Biochemist: A loop tyrosine, flanked by isoleucine and glycine, marks this site on a Pseudomonas type III secretion effector protein.

The target, possibly a single domain of that protein, reads: MPAQAPDHRTGKSNEFLKGTPANKGSKPTDIFRDFYQLTEGNCVTISAIKAAMMRFGHNPYGIYKTIETTDTGYRIVMRDRFKLDITHDELAQAKAGANFGSDRPNDVLVNAQFLYAVSAKRAYLENNDGEANLSFAAAMRSLNDGEYPGQALRRLGLKDFVAPASLHDLLSGAIGTVTGGFHSMAVVDGFLDIYGNKQPLHYRDTNRYAAVGLKLL

The starting binder, a nanobody, reads: QVQLQESGGGLVQAGGSLRLSCAASGRTSSLKAVGWFRQAPGKEREFVATVYLPIGIAVYADFVKGRFTLSRDNAKNMVYLQMNSLKPEDTAVYYCGAKRELGVVYNPDKYDYWGQGTQVTVSS

In silico complex, binder last:
Amino acid sequence: MPAQAPDHRTGKSNEFLKGTPANKGSKPTDIFRDFYQLTEGNCVTISAIKAAMMRFGHNPYGIYKTIETTDTGYRIVMRDRFKLDITHDELAQAKAGANFGSDRPNDVLVNAQFLYAVSAKRAYLENNDGEANLSFAAAMRSLNDGEYPGQALRRLGLKDFVAPASLHDLLSGAIGTVTGGFHSMAVVDGFLDIYGNKQPLHYRDTNRYAAVGLKLL
Amino acid sequence: QVQLQESGGGLVQAGGSLRLSCAASGRTSSLKAVGWFRQAPGKEREFVATVYLPIGIAVYADFVKGRFTLSRDNAKNMVYLQMNSLKPEDTAVYYCGAKRELGVVYNPDKYDYWGQGTQVTVSS
């Protein structure tokens, strides 16, 4: 990606965002253990973030179209051209409210919390579930229940990068998600993410979860 | 406040089978997962298998390799570990553990309640 040197305000690592525009493509080495669901009903959002990080790298600069630092936070343009501002206060609320588990502090977790925060801000602006526009906390709660399989990938700005996935696609290593019943899980390199536990994908398992498979192009 | 009670341990010859039971009582509606660890003398507790109660999916340690099967009976608040093709290296005290949170199953520090353990001895 040949870019003019970015504004130095947009290229700094800090407590909310790890990485710079120059390092967009680093994939997590252990996406399963880097972060996982604990107490919130946010499996659709978690699985979408894990899939995006494995496809595009964990650095939000590689997932969104642009990120600019502002005096109070960040200005983001997503790949679907959706634009939003998010504040340091909203990022702090999301860091606390995501309630992601992790085995140890790591940059993938920090960036996952950033992506969650931005997704919550988009939910706020779109008034997800009819009540998300009441507060940033309400927006975060709107991500917990009643989410449809592709909503979280769309909310990351990735609608043009999502296609239906066959069982064959997923067993062959396509990066994506599977959803069945009330649970959504990332699929990476033929493995299911079961609450942070890496488990082989078997065709018997996808029959159990055969409702919806999605892949990132 | 949850109490866990194991049963079903004992002495068995190599190649044999045992079925362990874990009975949960108290405020069991708070539990998200129930599973089994084992501990041989001088070693740390080792993850064996855990089932997530909401979705019924079980996760197994690699060494199990299909020899053990974890099942649940939510109506009776029971979890069962069927152990087949037992080997002398399976000899250990087996502990039932329960979690109030989702997340990874292999770290014993993440389990909120434990039973007293049941001895399994596999002779050659």

Numbering runs sequentially along each chain, with no antibody scheme. How do the two meet?

Structural biologist: All structures and outcomes here are computed predictions, not laboratory measurements. That tyrosine is the target's Tyr195, touched by the binder's Tyr52 and Ile55 from the CDR2 loop and Leu102 from CDR3. CDR2 also covers target Ile194, while the CDR3 backbone hydrogen-bonds to target Gln37, Leu38, Tyr195 and Asn197.

Biochemist: Let's compare each mutant with the current lead, the best design so far. What does p.Gly103Tyr do in CDR3?

Structural biologist: It makes a far poorer predicted binder. The glycine shares a backbone hydrogen bond with target Gln37, whereas the mutant cannot be placed reliably. Perhaps the loop needs glycine's flexibility or lacks room for a ring.

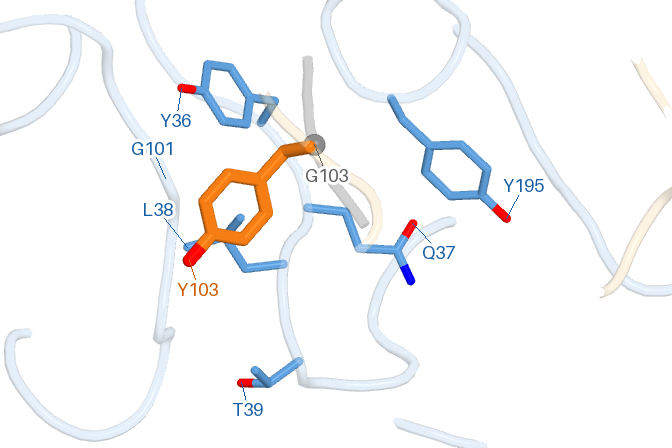
The p.Gly103Tyr mutant is laid onto the earlier pose near target Tyr36, Gln37, Leu38, Thr39, Gly101 and Tyr195, with the old residue gray, the new orange and the target blue. Each close-up shows one of several predicted models, with close polar atoms joined by dashes; the text goes by what most predictions agree on, which may be fewer bonds.

Biochemist: And p.Tyr52Pro, in CDR2?

Structural biologist: That comes out behind in the prediction. Tyrosine rests against target Ile194 and Tyr195 and hydrogen-bonds to Asn197; proline keeps only Tyr195, presumably for want of reach and a hydroxyl. CDR3 shifts too, gaining a backbone bond to target Asn197 but losing the one to Leu38.

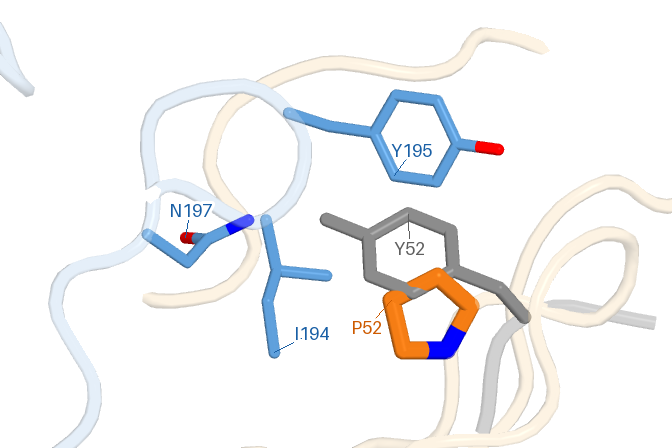
The p.Tyr52Pro substitution is shown with target Ile194, Tyr195 and Asn197.

Biochemist: What about a larger aromatic, p.Tyr52Trp?

Structural biologist: It underperforms badly in silico. Tryptophan also keeps only target Tyr195. Despite new contacts elsewhere, including some from framework Tyr60, CDR3 loses its backbone bonds to target Gln37 and Leu38. An aromatic ring alone is apparently not enough.

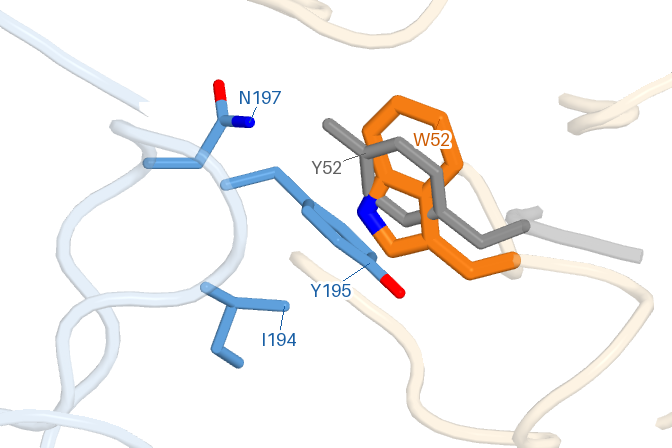
Target Ile194, Tyr195 and Asn197 appear around p.Tyr52Trp.

Biochemist: How does p.Pro54Glu + p.Val104Leu fare?

Structural biologist: It comes out ahead in the prediction and becomes the current lead. CDR2 position 54 has no lasting target contact either way. In CDR3, leucine keeps valine's contacts with target Tyr36 and Gly196 and extends to Arg33 and Asn197, giving up the backbone bond to Tyr195. Binder Gly103 gains a bond to target Asn197, while binder Tyr106 stops leaning on Arg33. Leucine's reach may help, but neither substitution can be credited alone.

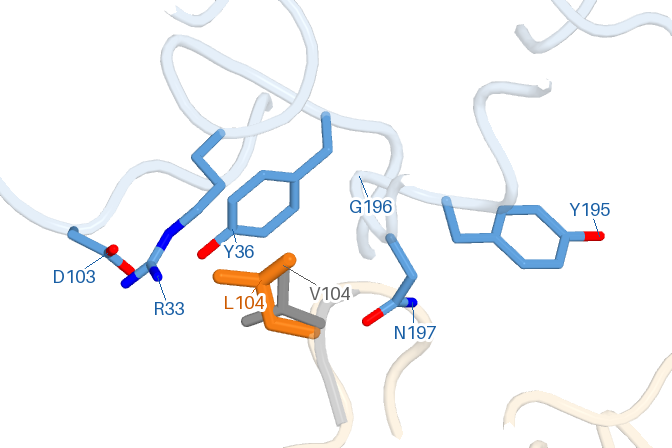
The p.Val104Leu substitution is drawn with target Arg33, Tyr36, Asp103, Tyr195, Gly196 and Asn197.

Biochemist: What happens with p.Ala58Pro in CDR2?

Structural biologist: It is about level by the score, so alanine stays. Proline meets target Asp205, where alanine has no steady partner, but the added contact brings no evident advantage.

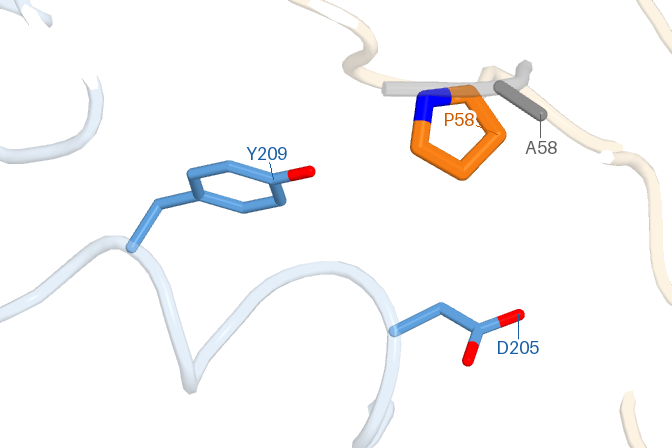
Target Asp205 and Tyr209 are shown beside p.Ala58Pro.

Biochemist: And its neighbor, p.Ile57Asn?

Structural biologist: That is computed to be unfavorable. Isoleucine lies against target Met185, Ile194 and Tyr209. Asparagine retains Ile194 and hydrogen-bonds to Tyr209, but leaves Met185. The new bond probably fails to repay the lost packing.

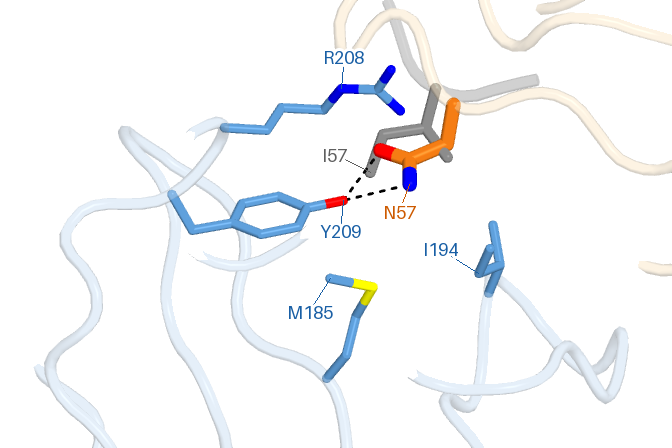
The p.Ile57Asn substitution appears with target Met185, Ile194, Arg208 and Tyr209.

Biochemist: Back in CDR3, what of p.Val105Ala?

Structural biologist: This mutant is a better predicted binder and becomes the current lead. The backbone bond to target Asn197 survives, while valine's side-chain contact with it disappears. The contacts don't explain the gain, though a smaller residue might let the loop settle more easily.

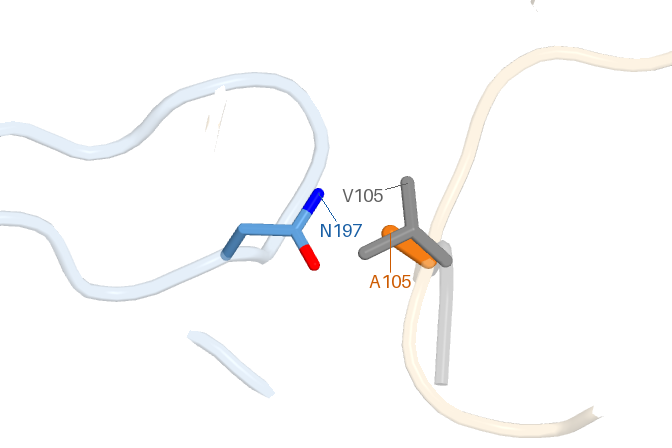
Target Asn197 is drawn next to p.Val105Ala.

Biochemist: And p.Ala105Met at the same position?

Structural biologist: It is far inferior by the score. Both residues make the same backbone bond to target Asn197, so the contacts again offer no reason. Together with valine, though, it suggests that bulk is unwelcome here.

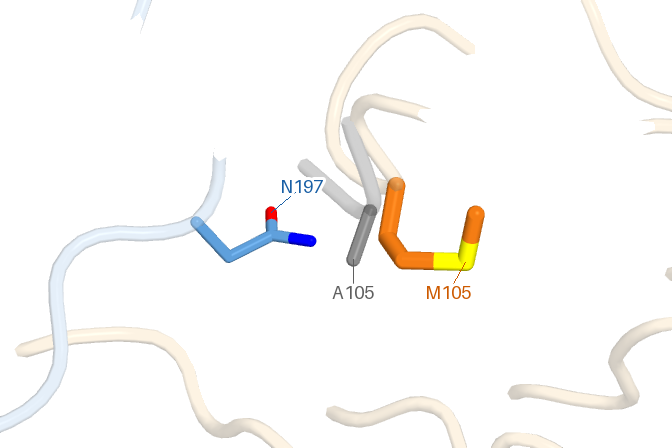
The p.Ala105Met substitution is shown with target Asn197.

Biochemist: What does p.Tyr52Asp give?

Structural biologist: A much poorer predicted binder, with no dependable placement on the target. A short, charged aspartate is unlikely to replace a ring against target Ile194 and Tyr195 or reach Asn197. As with proline and tryptophan, I infer that tyrosine's particular shape and hydroxyl matter.

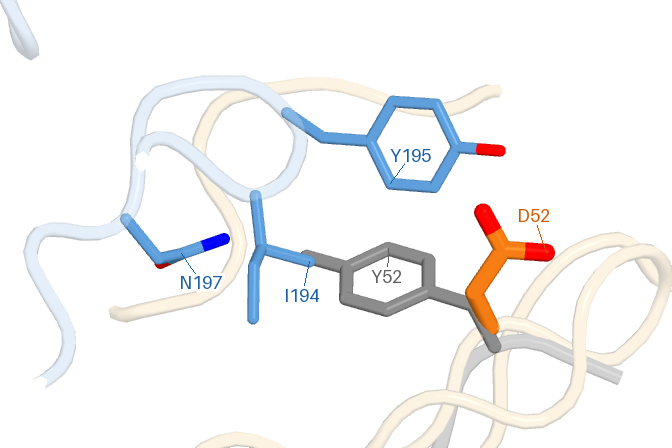
The p.Tyr52Asp mutant is laid onto the earlier pose beside target Ile194, Tyr195 and Asn197.

Biochemist: How about p.Leu102Ala in CDR3?

Structural biologist: It underperforms in silico. Leucine touches target Gln37, Leu38 and Tyr195, with a backbone bond to Leu38. Alanine loses Gln37 and that bond, and nearby the loop trades a bond to target Asn197 for one to Tyr195. A longer side chain may help seat this stretch.

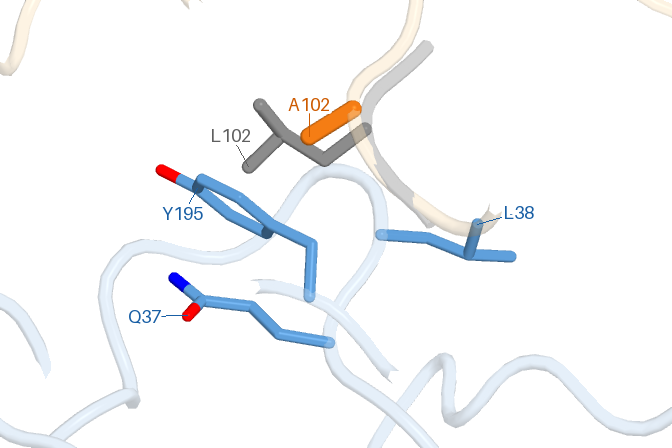
Target Gln37, Leu38 and Tyr195 appear with p.Leu102Ala.

Biochemist: Does the isomer swap p.Leu104Ile matter?

Structural biologist: The prediction is essentially unchanged, and leucine stays. Isoleucine behaves like the similarly branched valine, touching target Tyr36 and Gly196 and restoring the backbone bond to Tyr195. It drops target Arg33 and Asn197, and binder Gly103 loses its Asn197 bond, so gains and losses seem to cancel.

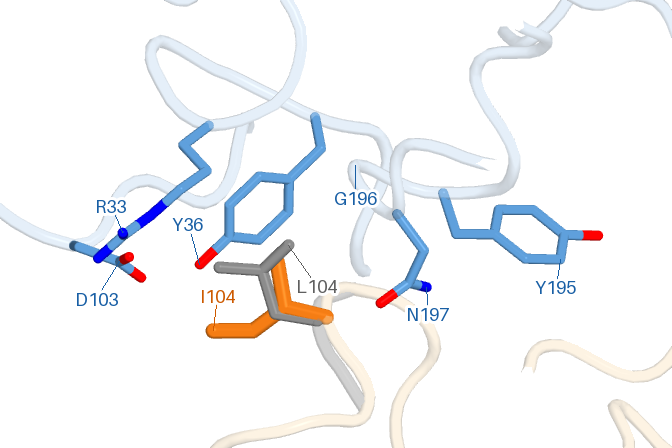
The p.Leu104Ile substitution is drawn among target Arg33, Tyr36, Asp103, Tyr195, Gly196 and Asn197.

Biochemist: And p.Glu101Tyr, earlier in that loop?

Structural biologist: It comes out behind in the prediction. Glutamate only grazes target Leu38 and Thr39, whereas tyrosine settles against both. That fuller contact leaves the decline unexplained.

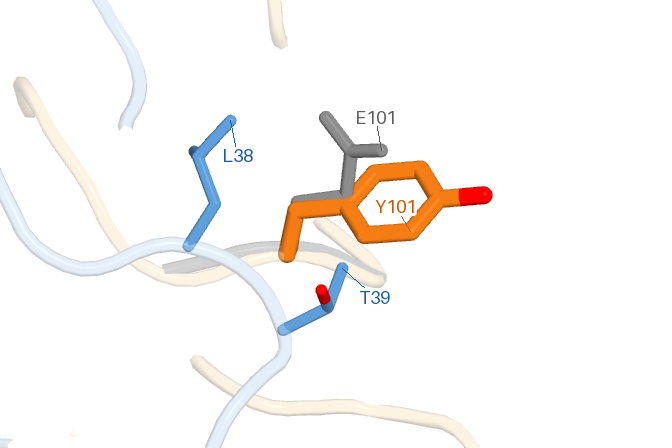
Target Leu38 and Thr39 are shown near p.Glu101Tyr.

Biochemist: What does p.Leu104His do?

Structural biologist: It roughly ties in silico and is not kept. Histidine retains leucine's partners, and adds a hydrogen bond to target Asp103 and a backbone bond to Tyr195. Binder Tyr106 gains contacts too, but CDR2 loses some with target Ile194 and Met185, and binder Gly103 loses its Asn197 bond. Those losses may offset the gains.

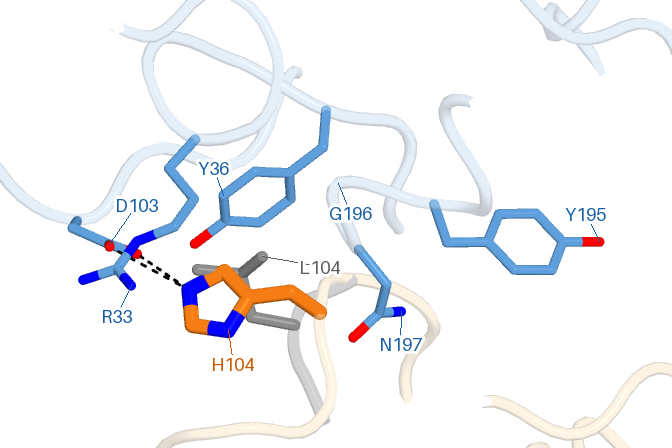
The p.Leu104His substitution appears with target Arg33, Tyr36, Asp103, Tyr195, Gly196 and Asn197.

Biochemist: Returning to CDR2, how does p.Ile57Glu compare?

Structural biologist: It outperforms the current lead in silico and replaces it. Glutamate keeps isoleucine's contacts with target Met185 and Ile194, touches and hydrogen-bonds to Tyr209, and forms salt bridges with Arg204 and Arg208. The binder's Ala58 backbone also bonds to Arg204, although CDR3 loses its backbone bonds to target Gln37 and Leu38. Unlike asparagine, glutamate seems long enough to preserve the packing while bringing a negative charge to the arginines.

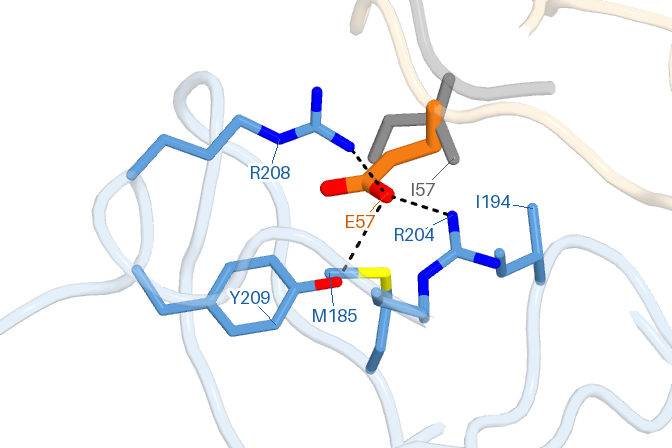
Target Met185, Ile194, Arg204, Arg208 and Tyr209 are drawn around p.Ile57Glu.

Biochemist: What about p.Gly56Tyr + p.Ala105His, spanning both loops?

Structural biologist: The pair is computed to be strongly unfavorable. Beforehand, glycine just brushes target Arg208 and alanine's backbone bonds to Asn197; afterward, no trustworthy arrangement emerges. Crowding at binder position 105 would fit the methionine result, but either substitution could be responsible.

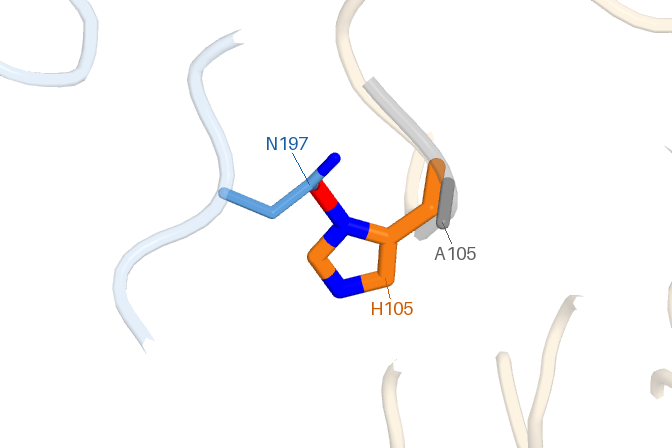
The p.Ala105His substitution is shown beside target Asn197.

Biochemist: And p.Leu102Lys + p.Tyr106Glu, both in CDR3?

Structural biologist: They are about even with the current lead by the score, so neither is carried forward. Lysine touches target Leu38 and Tyr195 as leucine does, plausibly through its hydrocarbon stem. Glutamate replaces tyrosine's faint contact with target Asn197 by a salt bridge to Arg33. Their separate effects remain unknown.

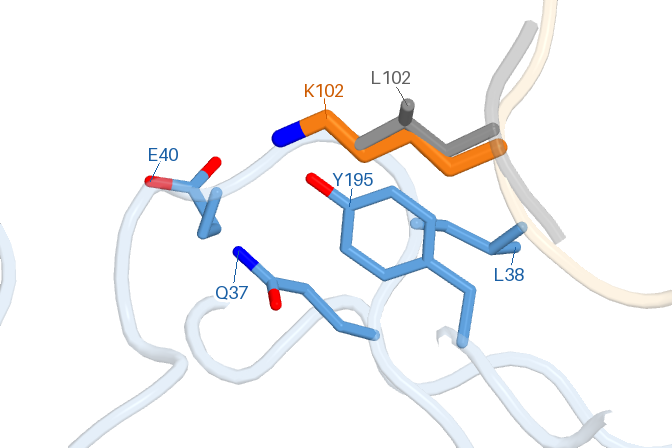
Target Gln37, Leu38, Glu40 and Tyr195 appear around p.Leu102Lys.

Biochemist: How does p.Val59Thr turn out in CDR2?

Structural biologist: It is a poorer predicted binder. Valine lies against target Ile194, Asn197 and Gln199. Threonine adds a hydrogen bond to Gln199 but leaves Ile194. Although CDR3 regains some bonds, binder Glu57 loses target Met185 and Arg204, and binder Ala58 also lets go of Arg204. Replacing a methyl with a hydroxyl may unsettle this part of CDR2.

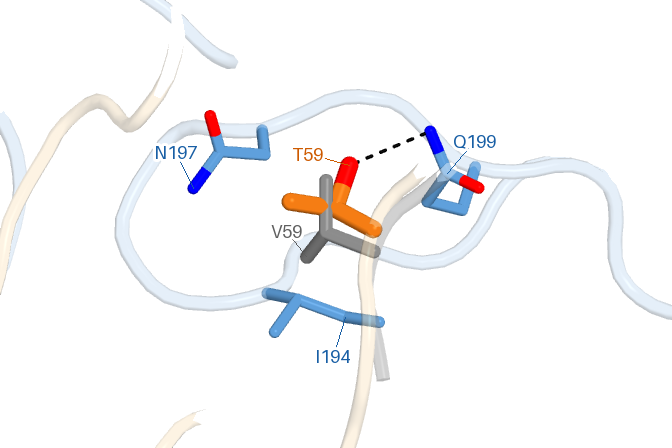
The p.Val59Thr substitution is drawn with target Ile194, Asn197 and Gln199.

Biochemist: Which design is best overall?

Structural biologist: The one carrying p.Pro54Glu + p.Ile57Glu + p.Val104Leu + p.Val105Ala. It is a far better predicted binder than the starting nanobody, with a confidently modelled interface.

Its sequence is: QVQLQESGGGLVQAGGSLRLSCAASGRTSSLKAVGWFRQAPGKEREFVATVYLEIGEAVYADFVKGRFTLSRDNAKNMVYLQMNSLKPEDTAVYYCGAKRELGLAYNPDKYDYWGQGTQVTVSS

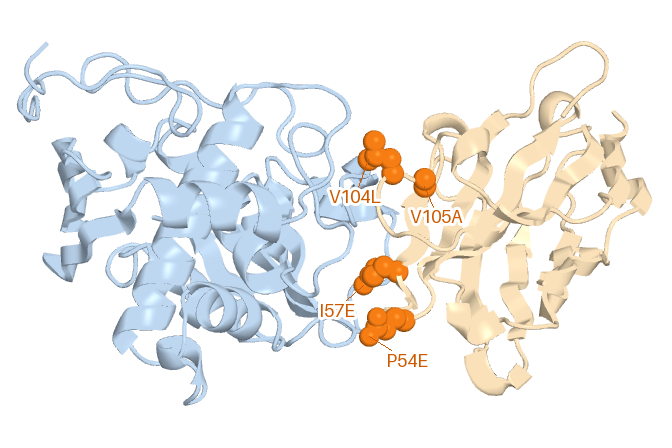
The whole final complex shows the target in pale blue and the binder in pale orange, with side chains that differ from the start as orange spheres.

Biochemist: So what does this target want from a binder?

Structural biologist: The predictions favor a largely nonpolar cover over target Ile194 and Tyr195. On the binder, that means Tyr52, whose hydroxyl can also reach target Asn197, together with Ile55, Val59 and a long side chain at 102. At binder position 57 they favor glutamate, which combines packing with salt bridges to target Arg204 and Arg208.

In CDR3 they favor glycine at 103 and alanine at 105, both presenting their backbones to target Asn197. Binder position 104, against target Tyr36 and Gly196, is more permissive, accepting leucine, isoleucine or histidine about equally.

They argue against replacing the binder's Tyr52, adding bulk at 103 or 105, trimming 102 to alanine, or putting tyrosine at 101. They also disfavor short polar residues at 57 and 59, which gain a hydrogen bond at the cost of nonpolar contact.